# Antibody Fv variants against an Alphaproteobacteria toxin

The target was a toxin from Alphaproteobacteria.

Target sequence: MTRKIFLRPEAEVDLASVWEYTVETWSRAQAERYLHDIGEVFLTLANFPELARLRPEFDPPVRIHTFRKHVIIYVFDDTTIEVIRVVHGRTNWAVYLATE

Starting Fv, with heavy chain (HC) and light chain (LC) each numbered sequentially: VH: QVQLVQSGAEVKKPGASVKVSCKASGYSFKVFAMHWVRQAPGQGLEWMGYIYPFLGVAKYAQNFQDRVTMTRDTSISTAYMELSRLRSDDTAVYYCARAAIEKGKPAGFAYWGQGTTVTVSS VL: DIVMSQSPSSLSASVGDRVTITCKSSQSIYSRFFNKNWLAWYQQKPGKSPKLLIYWASSLQSGVPDRFSGSGSGTDFTLTISSLQPEDFATYYCQQYYYPTTFGQGTKLEIK

Predicted complex (target, then binder):
């Protein structure tokens, strides 16, 4: 059975930000297409969650998948893929994940 | 201006189902989760679950997992909550709500519908 | 699920009093990604939808009087009203929205 997709509150905000930026920079039509494509990536990761390797250098350990200009940070179990963040690839996202 | 407008009051018998609607305006409906919260008379707020409209993915509170279904119609910016196998203790006001975003971070539920009273009686 | 425990369940106070309401979460609700606690406080009057007062544990929502303040971190949180006004008699709820969201059981604040 395909894993269910769960969006963390941070990831929901990230997707809203991606939408707003894409609408302002390009168009509403392009924002709809890009978010659709991100949704398809989530479905792919739900079926093949080990496409990205586990990154044990982070705490907690996460998986990181790059899609176009964005990085999808996620974890999964037998029933759920949990999307933690969807951040622009040029952000310093590794700092957010670093152990203190 | 964000507005959430809910469907009208419902009176149901035990064992029936109810479907409450929440029409959103003033924002991009697809990209914000819609939450459902209920409140029985004289009781506190009880979160029921949410739906993320663009993806159609939903997560339900454990107590409602087997009886609740949340859906949406993005073409009319409307979210729906359906509760089945109603009991008298499902009598409550049902709210839709949306979180705010402040400085790119999730905030609390700043936007609430007016509430829909559902009465379950024999 | 994260359980939110409010205390007290009810409170009687006079106009001008300082009151505090506490809320404890069963586990930490701190987000290291944003360096924030996903904790909100709401006011609700009879027949009305809840009104957001505080988010991120201590940030005041726009339009809310500054006699309301929030504090706390991790698992222990406090809402303070520094000088009660007649319009502050209501029920107050805390909420965590870290994952998945839950509400405290509420604190009814009544006029003495």
């Amino acid at each position: 059975m395909t894993r269910k997709i769960f969006l963390r509150p941070e990831a929901e905000v990230d997707l809203a930000s991606v939408w707003e930026y894409t609408v302002e920079t390009w168009s509403r039509a392009q924002a709809e297409r890009y978010l659709h494509d991100i949704g398809e990536v989530f479905l792919t990761l739900a079926n093949f969650p080990e496409l990205a390797r586990l990154r044990p250098e982070f705490d907690p350990p996460v998986r990181i998948h790059t899609f176009r200009k964005h990085v999808i940070i996620y974890v999964f179990d037998d029933t759920t893929i949990e999307v933690i963040r969807v951040v622009h690839g040029r952000t310093n996202w590794a700092v957010y994940l670093a152990t203190e | 201006q964000v507005q959430l407008v809910q469907s009208g009051a419902e009176v149901k018998k035990p064992g029936a189902s109810v479907k409450v609607s929440c029409k959103a305006s003033g924002y991009s409906f697809k990209v914000f989760a819609m939450h459902w919260v209920r409140q029985a008379p004289g009781q506190g707020l009880e979160w029921m679950g949410y739906i993320y409209p663009f993806l159609g993915v939903a997560k339900y509170a454990q107590n409602f997992q087997d009886r609740v279904t949340m859906t949406r119609d993005t073409s009319i910016s409307t979210a729906y909550m359906e509760l089945s196998r109603l009991r008298s203790d499902d009598t409550a006001v049902y709210y839709c709500a949306r979180a705010a975003i402040e400085k790119g971070k999730p905030a609390g539920f700043a936007y609430w519908g007016q509430g829909t009273t559902v009465t379950v009686s024999s | 699920d994260i359980v939110m425990s409010q205390s007290p369940s009810s409170l009687s106070a006079s106009v001008g009093d300082r009151v505090t309401i506490t809320c404890k979460s069963s586990q930490s609700i701190y987000s290291r990604f944003f360096n924030k606690n996903w904790l909100a406080w709401y006011q609700q009057k009879p027949g009305k939808s809840p009104k957001l007062l505080i988010y991120w544990a201590s940030s005041l929502q726009s339009g809310v009087p500054d006699r309301f303040s929030g504090s706390g971190s991790g698992t222990d949180f406090t809402l303070t009203i520094s000088s009660l006004q007649p319009e502050d008699f209501a029920t107050y709820y805390c909420q965590q929205y870290y994952y998945p969201t839950t509400f405290g059981q509420g604190t009814k604040l009544e006029i003495k």

All structures and binding effects were predicted by computation, and none was measured experimentally.

## HC loops and LC CDR3

With HC K30N and HC P106T together, predicted affinity fell below that of the starting design, which remained the reference. HC K30 had formed a salt bridge with target E32, and HC P106 had rested against target P9 and V13. The variant could not be placed reliably on the target, so its contacts were unknown. Losing either the positive charge or the proline ring could have been responsible.

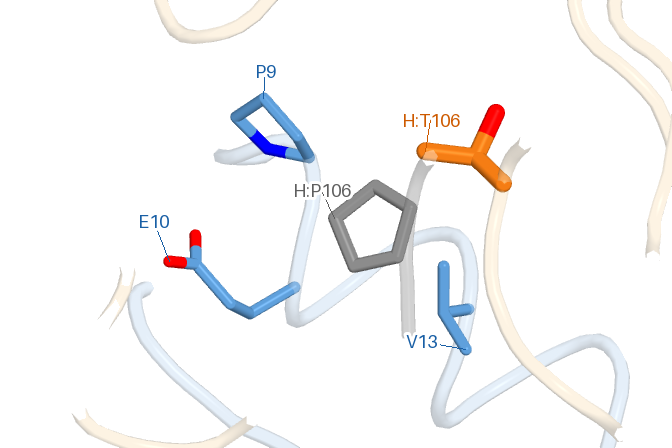
HC P106T beside target P9, E10 and V13, with the old side chain in gray, the new one in orange and target residues in blue. In every panel, a dashed line is a polar contact in that particular model; only those that persist from model to model count as bonds in the text.

Judged against the reference, HC I101Y with LC Y99F gave much weaker predicted binding. HC I101 had packed against target V13, and LC Y99 against target F6. Again, no dependable bound structure emerged. One replacement added considerable bulk and the other removed a hydroxyl, but this design could not separate their effects.

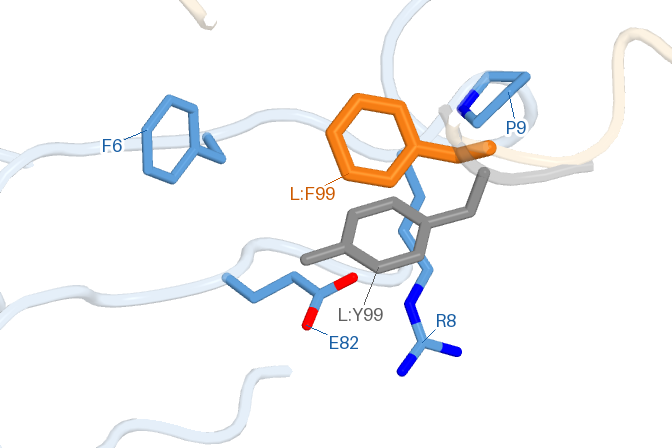
LC Y99F with target F6, R8, P9 and E82.

Computed binding placed the combination of HC S28Y and HC F54L far above the reference, and this design became the new reference. HC S28 had packed against and hydrogen-bonded to target W19. Tyrosine gave up the bond but spanned target W19 and E32. HC L54 kept the phenylalanine's contact with target L35 and released H36.

Nearby, HC V31 shifted from target W19 to L35. LC Y99 also gained packing with target E12, while HC Y50 lost a hydrogen bond to the target L7 backbone. Broader coverage of the helical surface may explain the gain, although neither replacement could be credited alone.

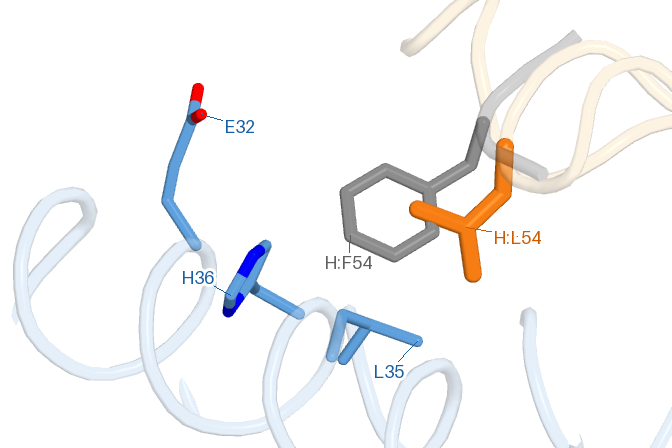
HC F54L with target E32, L35 and H36.

Were the binder to take on HC Y52R, the predicted result would be a large loss of binding. HC Y52 had lain against target L7, E12 and L15, whereas the arginine variant's position on the target was uncertain. Although target E12 offered a possible charge partner, the neighboring leucines probably suited an aromatic ring better than a flexible, charged side chain.

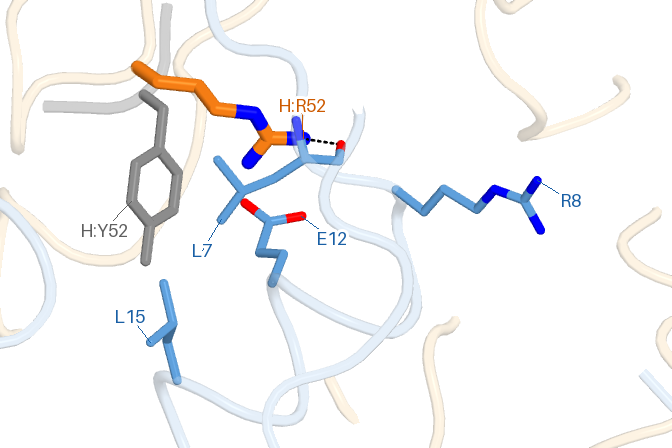
HC Y52R with target L7, R8, E12 and L15.

## The helical surface from target P9 to S17

Under HC A99M, in CDR3, the modelled interface became stronger, and the replacement was carried into the reference. Alanine had made no persistent target contact, and methionine only grazed target E12. Elsewhere, the HC A33 backbone gained a hydrogen bond to target E12, HC Y50 recovered its bond to the target L7 backbone, and HC V57 met target I5.

In exchange, HC Y52 lost its packing with target E12, and LC Y99 lost its contact with target P9 and a hydrogen bond to E12. The longer side chain may have acted indirectly, filling space and adjusting the surrounding loops.

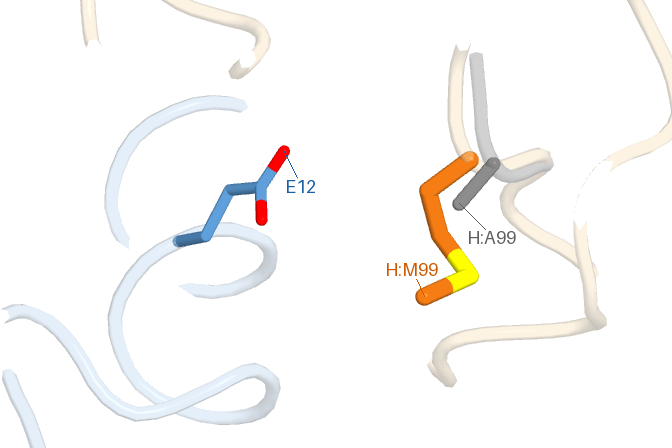
HC A99M with target E12.

Predicted affinity was essentially retained with HC F32H, and the reference stayed unchanged. This CDR1 phenylalanine had packed against target A16, which histidine only brushed. Close packing at this spot therefore appeared to contribute little.

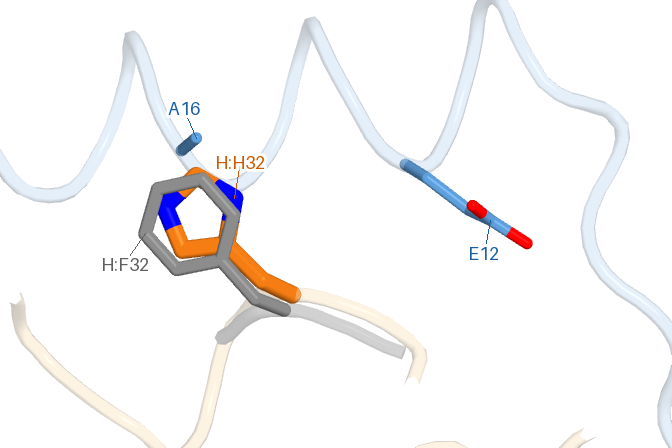
HC F32H with target E12 and A16.

Compared with the reference, HC G104Q conferred no appreciable change in predicted binding and was not kept. The CDR3 glycine had made marginal contact with target V13. Glutamine touched target V13 and S17 just as lightly, and LC F33 lost contact with target I84. The position seemed to have room for a polar side chain without offering it a firm partner.

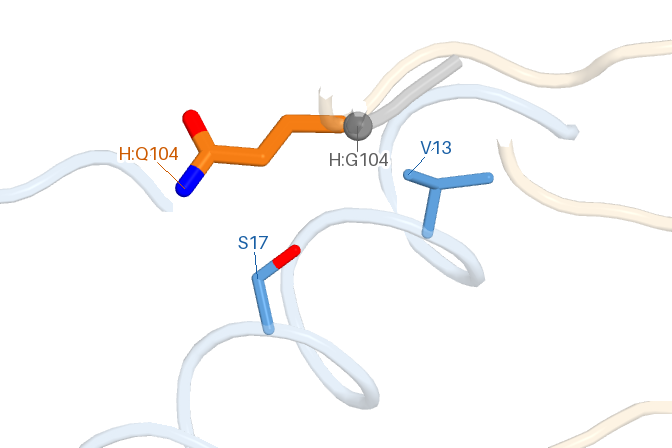
HC G104Q with target V13 and S17.

The prediction put HC P106I with LC Y98R far below the reference. HC I106 preserved the proline's packing against target P9 and V13. LC Y98 had skimmed target R8, P9 and E10, while arginine made no lasting contact.

HC I101 gained packing with target E12, as did LC W38 and LC Y99 with target P9. However, LC CDR1 lost the hydrogen bonds from LC S31 to target E10 and from LC R32 to the target D59 backbone, along with the contact between LC F33 and target I84. Disturbance of that loop was a plausible cause, though it could not be assigned to either replacement.

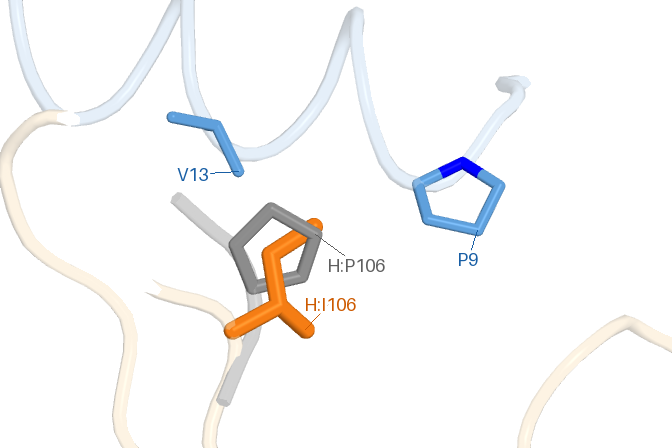
HC P106I with target P9 and V13.

## HC CDR1 at target W19

Adopting HC Y28F and LC T101V together was predicted to cost binding. In the current reference, HC Y28 lay against target W19 and R28, whereas phenylalanine lay against target W19 and E32. Neither residue at LC position 101 engaged the target consistently, and LC Y99 lost its packing with target R8. The decline could have reflected the missing tyrosine hydroxyl, an indirect change in LC CDR3, or both.

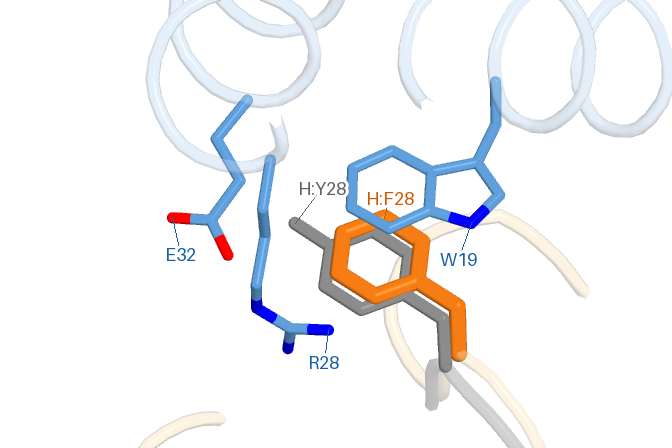
HC Y28F with target W19, R28 and E32.

With HC Y28H alone, the computed interface became much weaker. Histidine stayed against target W19 but no longer packed against target R28. LC Y99 also lost target R8, while HC Y50 gained target F6. The smaller, more polar ring probably covered the surface around target W19 less effectively than tyrosine.

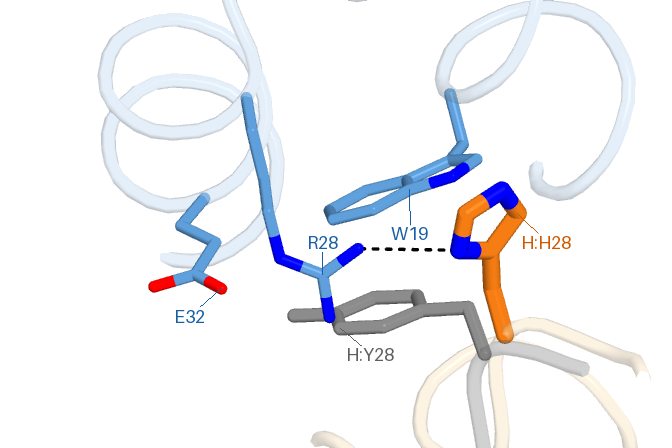
HC Y28H with target W19, R28 and E32.

## LC CDR1 around target Y96

For LC R32K, predicted affinity stayed about level with the reference, which kept its arginine. LC R32 had hydrogen-bonded to the backbones of target D59 and Y96, and lysine maintained only the bond to D59. A long, positively charged donor reaching target D59 appeared sufficient.

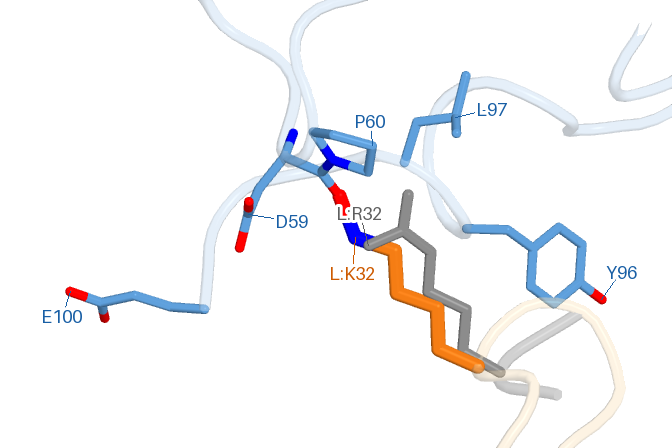
LC R32K with target D59, P60, Y96, L97 and E100.

Relative to the reference, HC L54Y with LC R32G sharply diminished predicted binding. HC Y54 kept the leucine's contact with target L35, added packing with H36 and hydrogen-bonded to that residue's backbone. LC G32 lost the arginine's bonds to target D59 and Y96, leaving only faint contact with target Y96 and E100. Removing those bonds and making the loop more flexible may have outweighed the new HC contacts, although a penalty from the bulkier tyrosine could not be excluded.

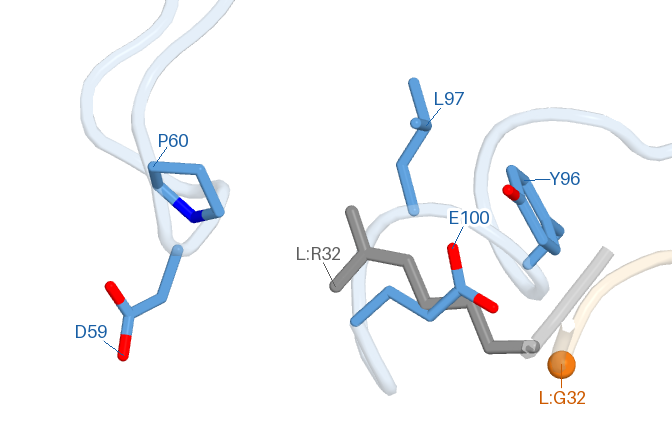
LC R32G with target D59, P60, Y96, L97 and E100.

LC F33V ranked far below the reference in computed binding. Phenylalanine had bridged target I84 and R85 on a strand and Y96 and L97 on a helix. Valine reached only target Y96, and the hydrogen bond from LC S31 to target E10 disappeared. New packing of HC Y50 with target F6 and HC L55 with target I5 did not compensate. The short, branched side chain was probably too small for this largely hydrophobic site.

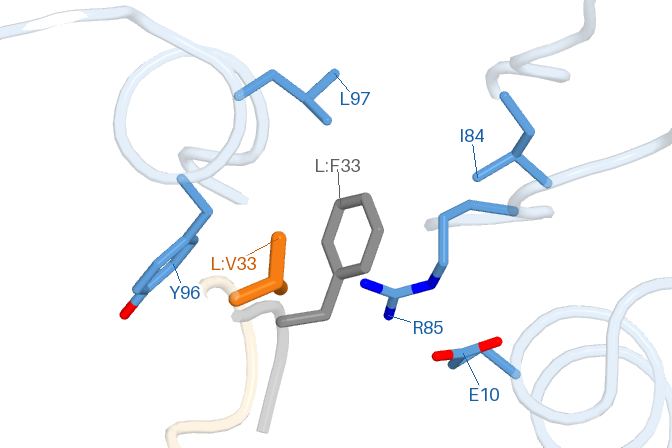
LC F33V with target E10, I84, R85, Y96 and L97.

## HC CDR1 and CDR3 along target E12 to W19

Were HC Y28M adopted, the expected result would be a loss of binding. Like histidine, methionine kept the contact with target W19 and lost that with target R28. A flexible hydrophobic chain apparently could not replace the broad, rigid surface of tyrosine.

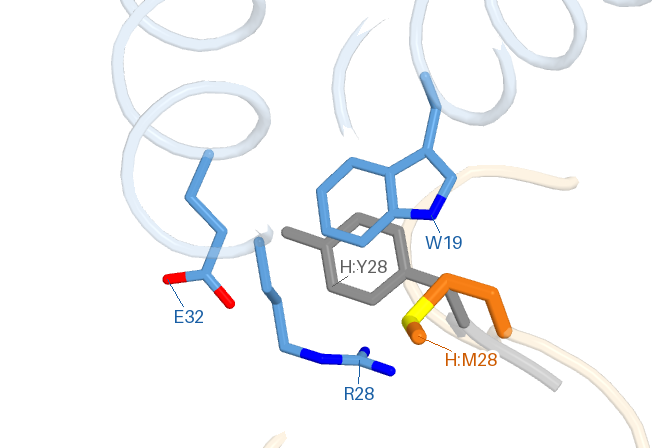
HC Y28M with target W19, R28 and E32.

Under HC I101Y on its own, the predicted interface weakened greatly. Tyrosine packed against target V13, as isoleucine had, but its surroundings changed. The hydrogen bonds from the HC A33 backbone to target E12 and from HC Y50 to the target L7 backbone were lost, as was the contact of HC P106 with target P9.

New contacts linked HC Y52 to target E12, HC L55 to target L7 and LC F33 to target E10, suggesting that the larger ring had pushed the binder into a poorer fit. This replacement may also have contributed to the earlier loss alongside LC Y99F, although the reference had since changed.

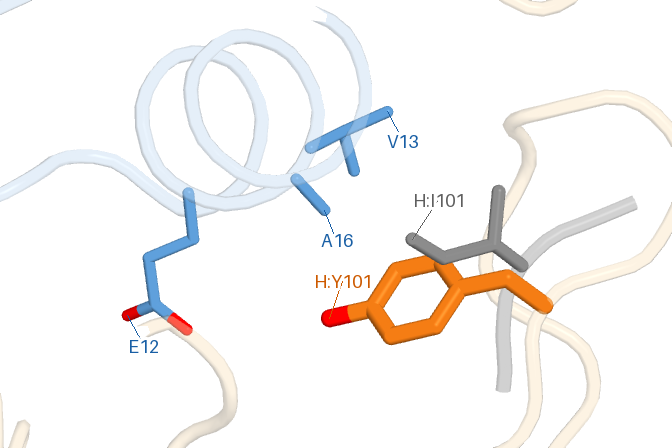
HC I101Y with target E12, V13 and A16.

Computed affinity was roughly unchanged by HC A33S, which was not carried forward. Alanine had hydrogen-bonded to target E12 through its backbone. Serine also bonded to that glutamate, and HC Y52 regained packing against it. Either small residue seemed able to serve here, with no evident benefit from the hydroxyl.

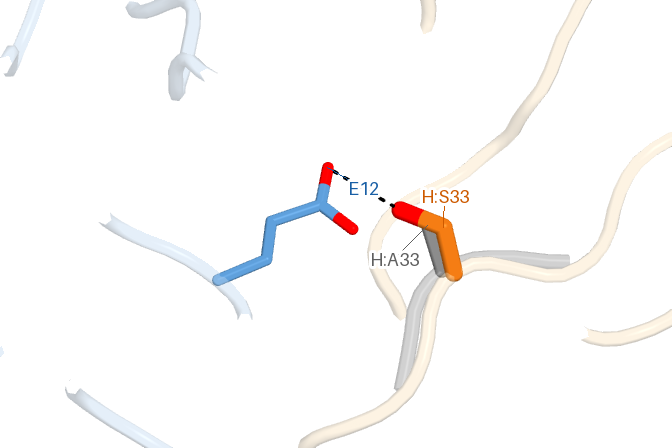
HC A33S with target E12.

Judged against the reference, HC A107V improved predicted binding and was kept. Neither alanine nor valine at this CDR3 position made sustained contact with the target. HC Y52 gained packing with target E12, HC L55 with target L7 and HC I101 with target A16. Meanwhile, HC V31 lost target A16, HC V57 lost target I5, and HC Y50 lost its bond to the target L7 backbone. These exchanges did not clearly explain the gain, though valine may have supported the loop from within.

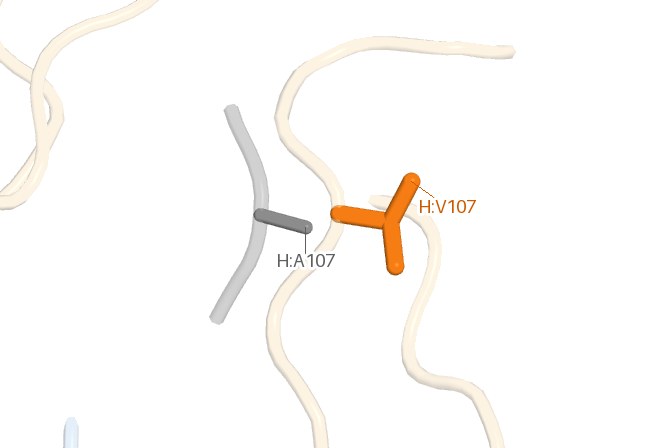
HC A107V, with no target residue near enough to be drawn.

## The interface as a whole

The best design carried HC S28Y, HC F54L, HC A99M and HC A107V, with the LC unchanged. It was predicted to bind far better than the starting design, and its interface was modelled with confidence.

Sequence of the best design: VH: QVQLVQSGAEVKKPGASVKVSCKASGYYFKVFAMHWVRQAPGQGLEWMGYIYPLLGVAKYAQNFQDRVTMTRDTSISTAYMELSRLRSDDTAVYYCARMAIEKGKPVGFAYWGQGTTVTVSS VL: DIVMSQSPSSLSASVGDRVTITCKSSQSIYSRFFNKNWLAWYQQKPGKSPKLLIYWASSLQSGVPDRFSGSGSGTDFTLTISSLQPEDFATYYCQQYYYPTTFGQGTKLEIK

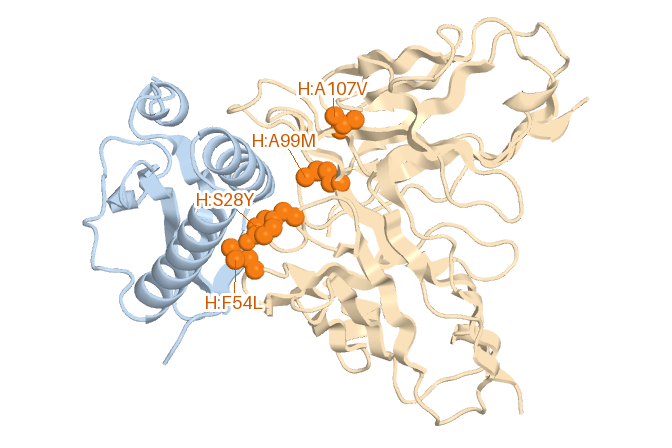
The whole final complex, with the target in pale blue, the binder in pale orange and side chains that differ from the start as orange spheres.

On the HC, the predictions favored aromatic and aliphatic packing along the target's helices and adjoining strand. Tyrosine was preferred at HC 28, against target W19, and at HC 52, against target L7, E12 and L15. HC I101 suited the surface at target V13 and A16. HC L54 covered target L35, and HC L55 covered target L7, G39 and F42, although their separate contributions were not established. Alanine or serine at HC 33 supplied a hydrogen bond to target E12. Methionine at HC 99 and valine at HC 107 were favored over alanine despite little or no direct contact.

On the LC, the predictions favored a large aromatic residue at position 33 for target I84, R85, Y96 and L97, and arginine or lysine at position 32 for the target D59 backbone. In the best design, LC S31 and LC Y98 hydrogen-bonded to target E10, with LC F34 and LC W38 packed around it.

The predictions argued against histidine or methionine at HC 28, arginine at HC 52, tyrosine at HC 101 and valine at LC 33. HC K30N, HC P106T, HC P106I, HC Y28F, HC L54Y, LC R32G, LC Y98R, LC Y99F and LC T101V appeared only in unfavorable pairs, so their individual effects remained uncertain.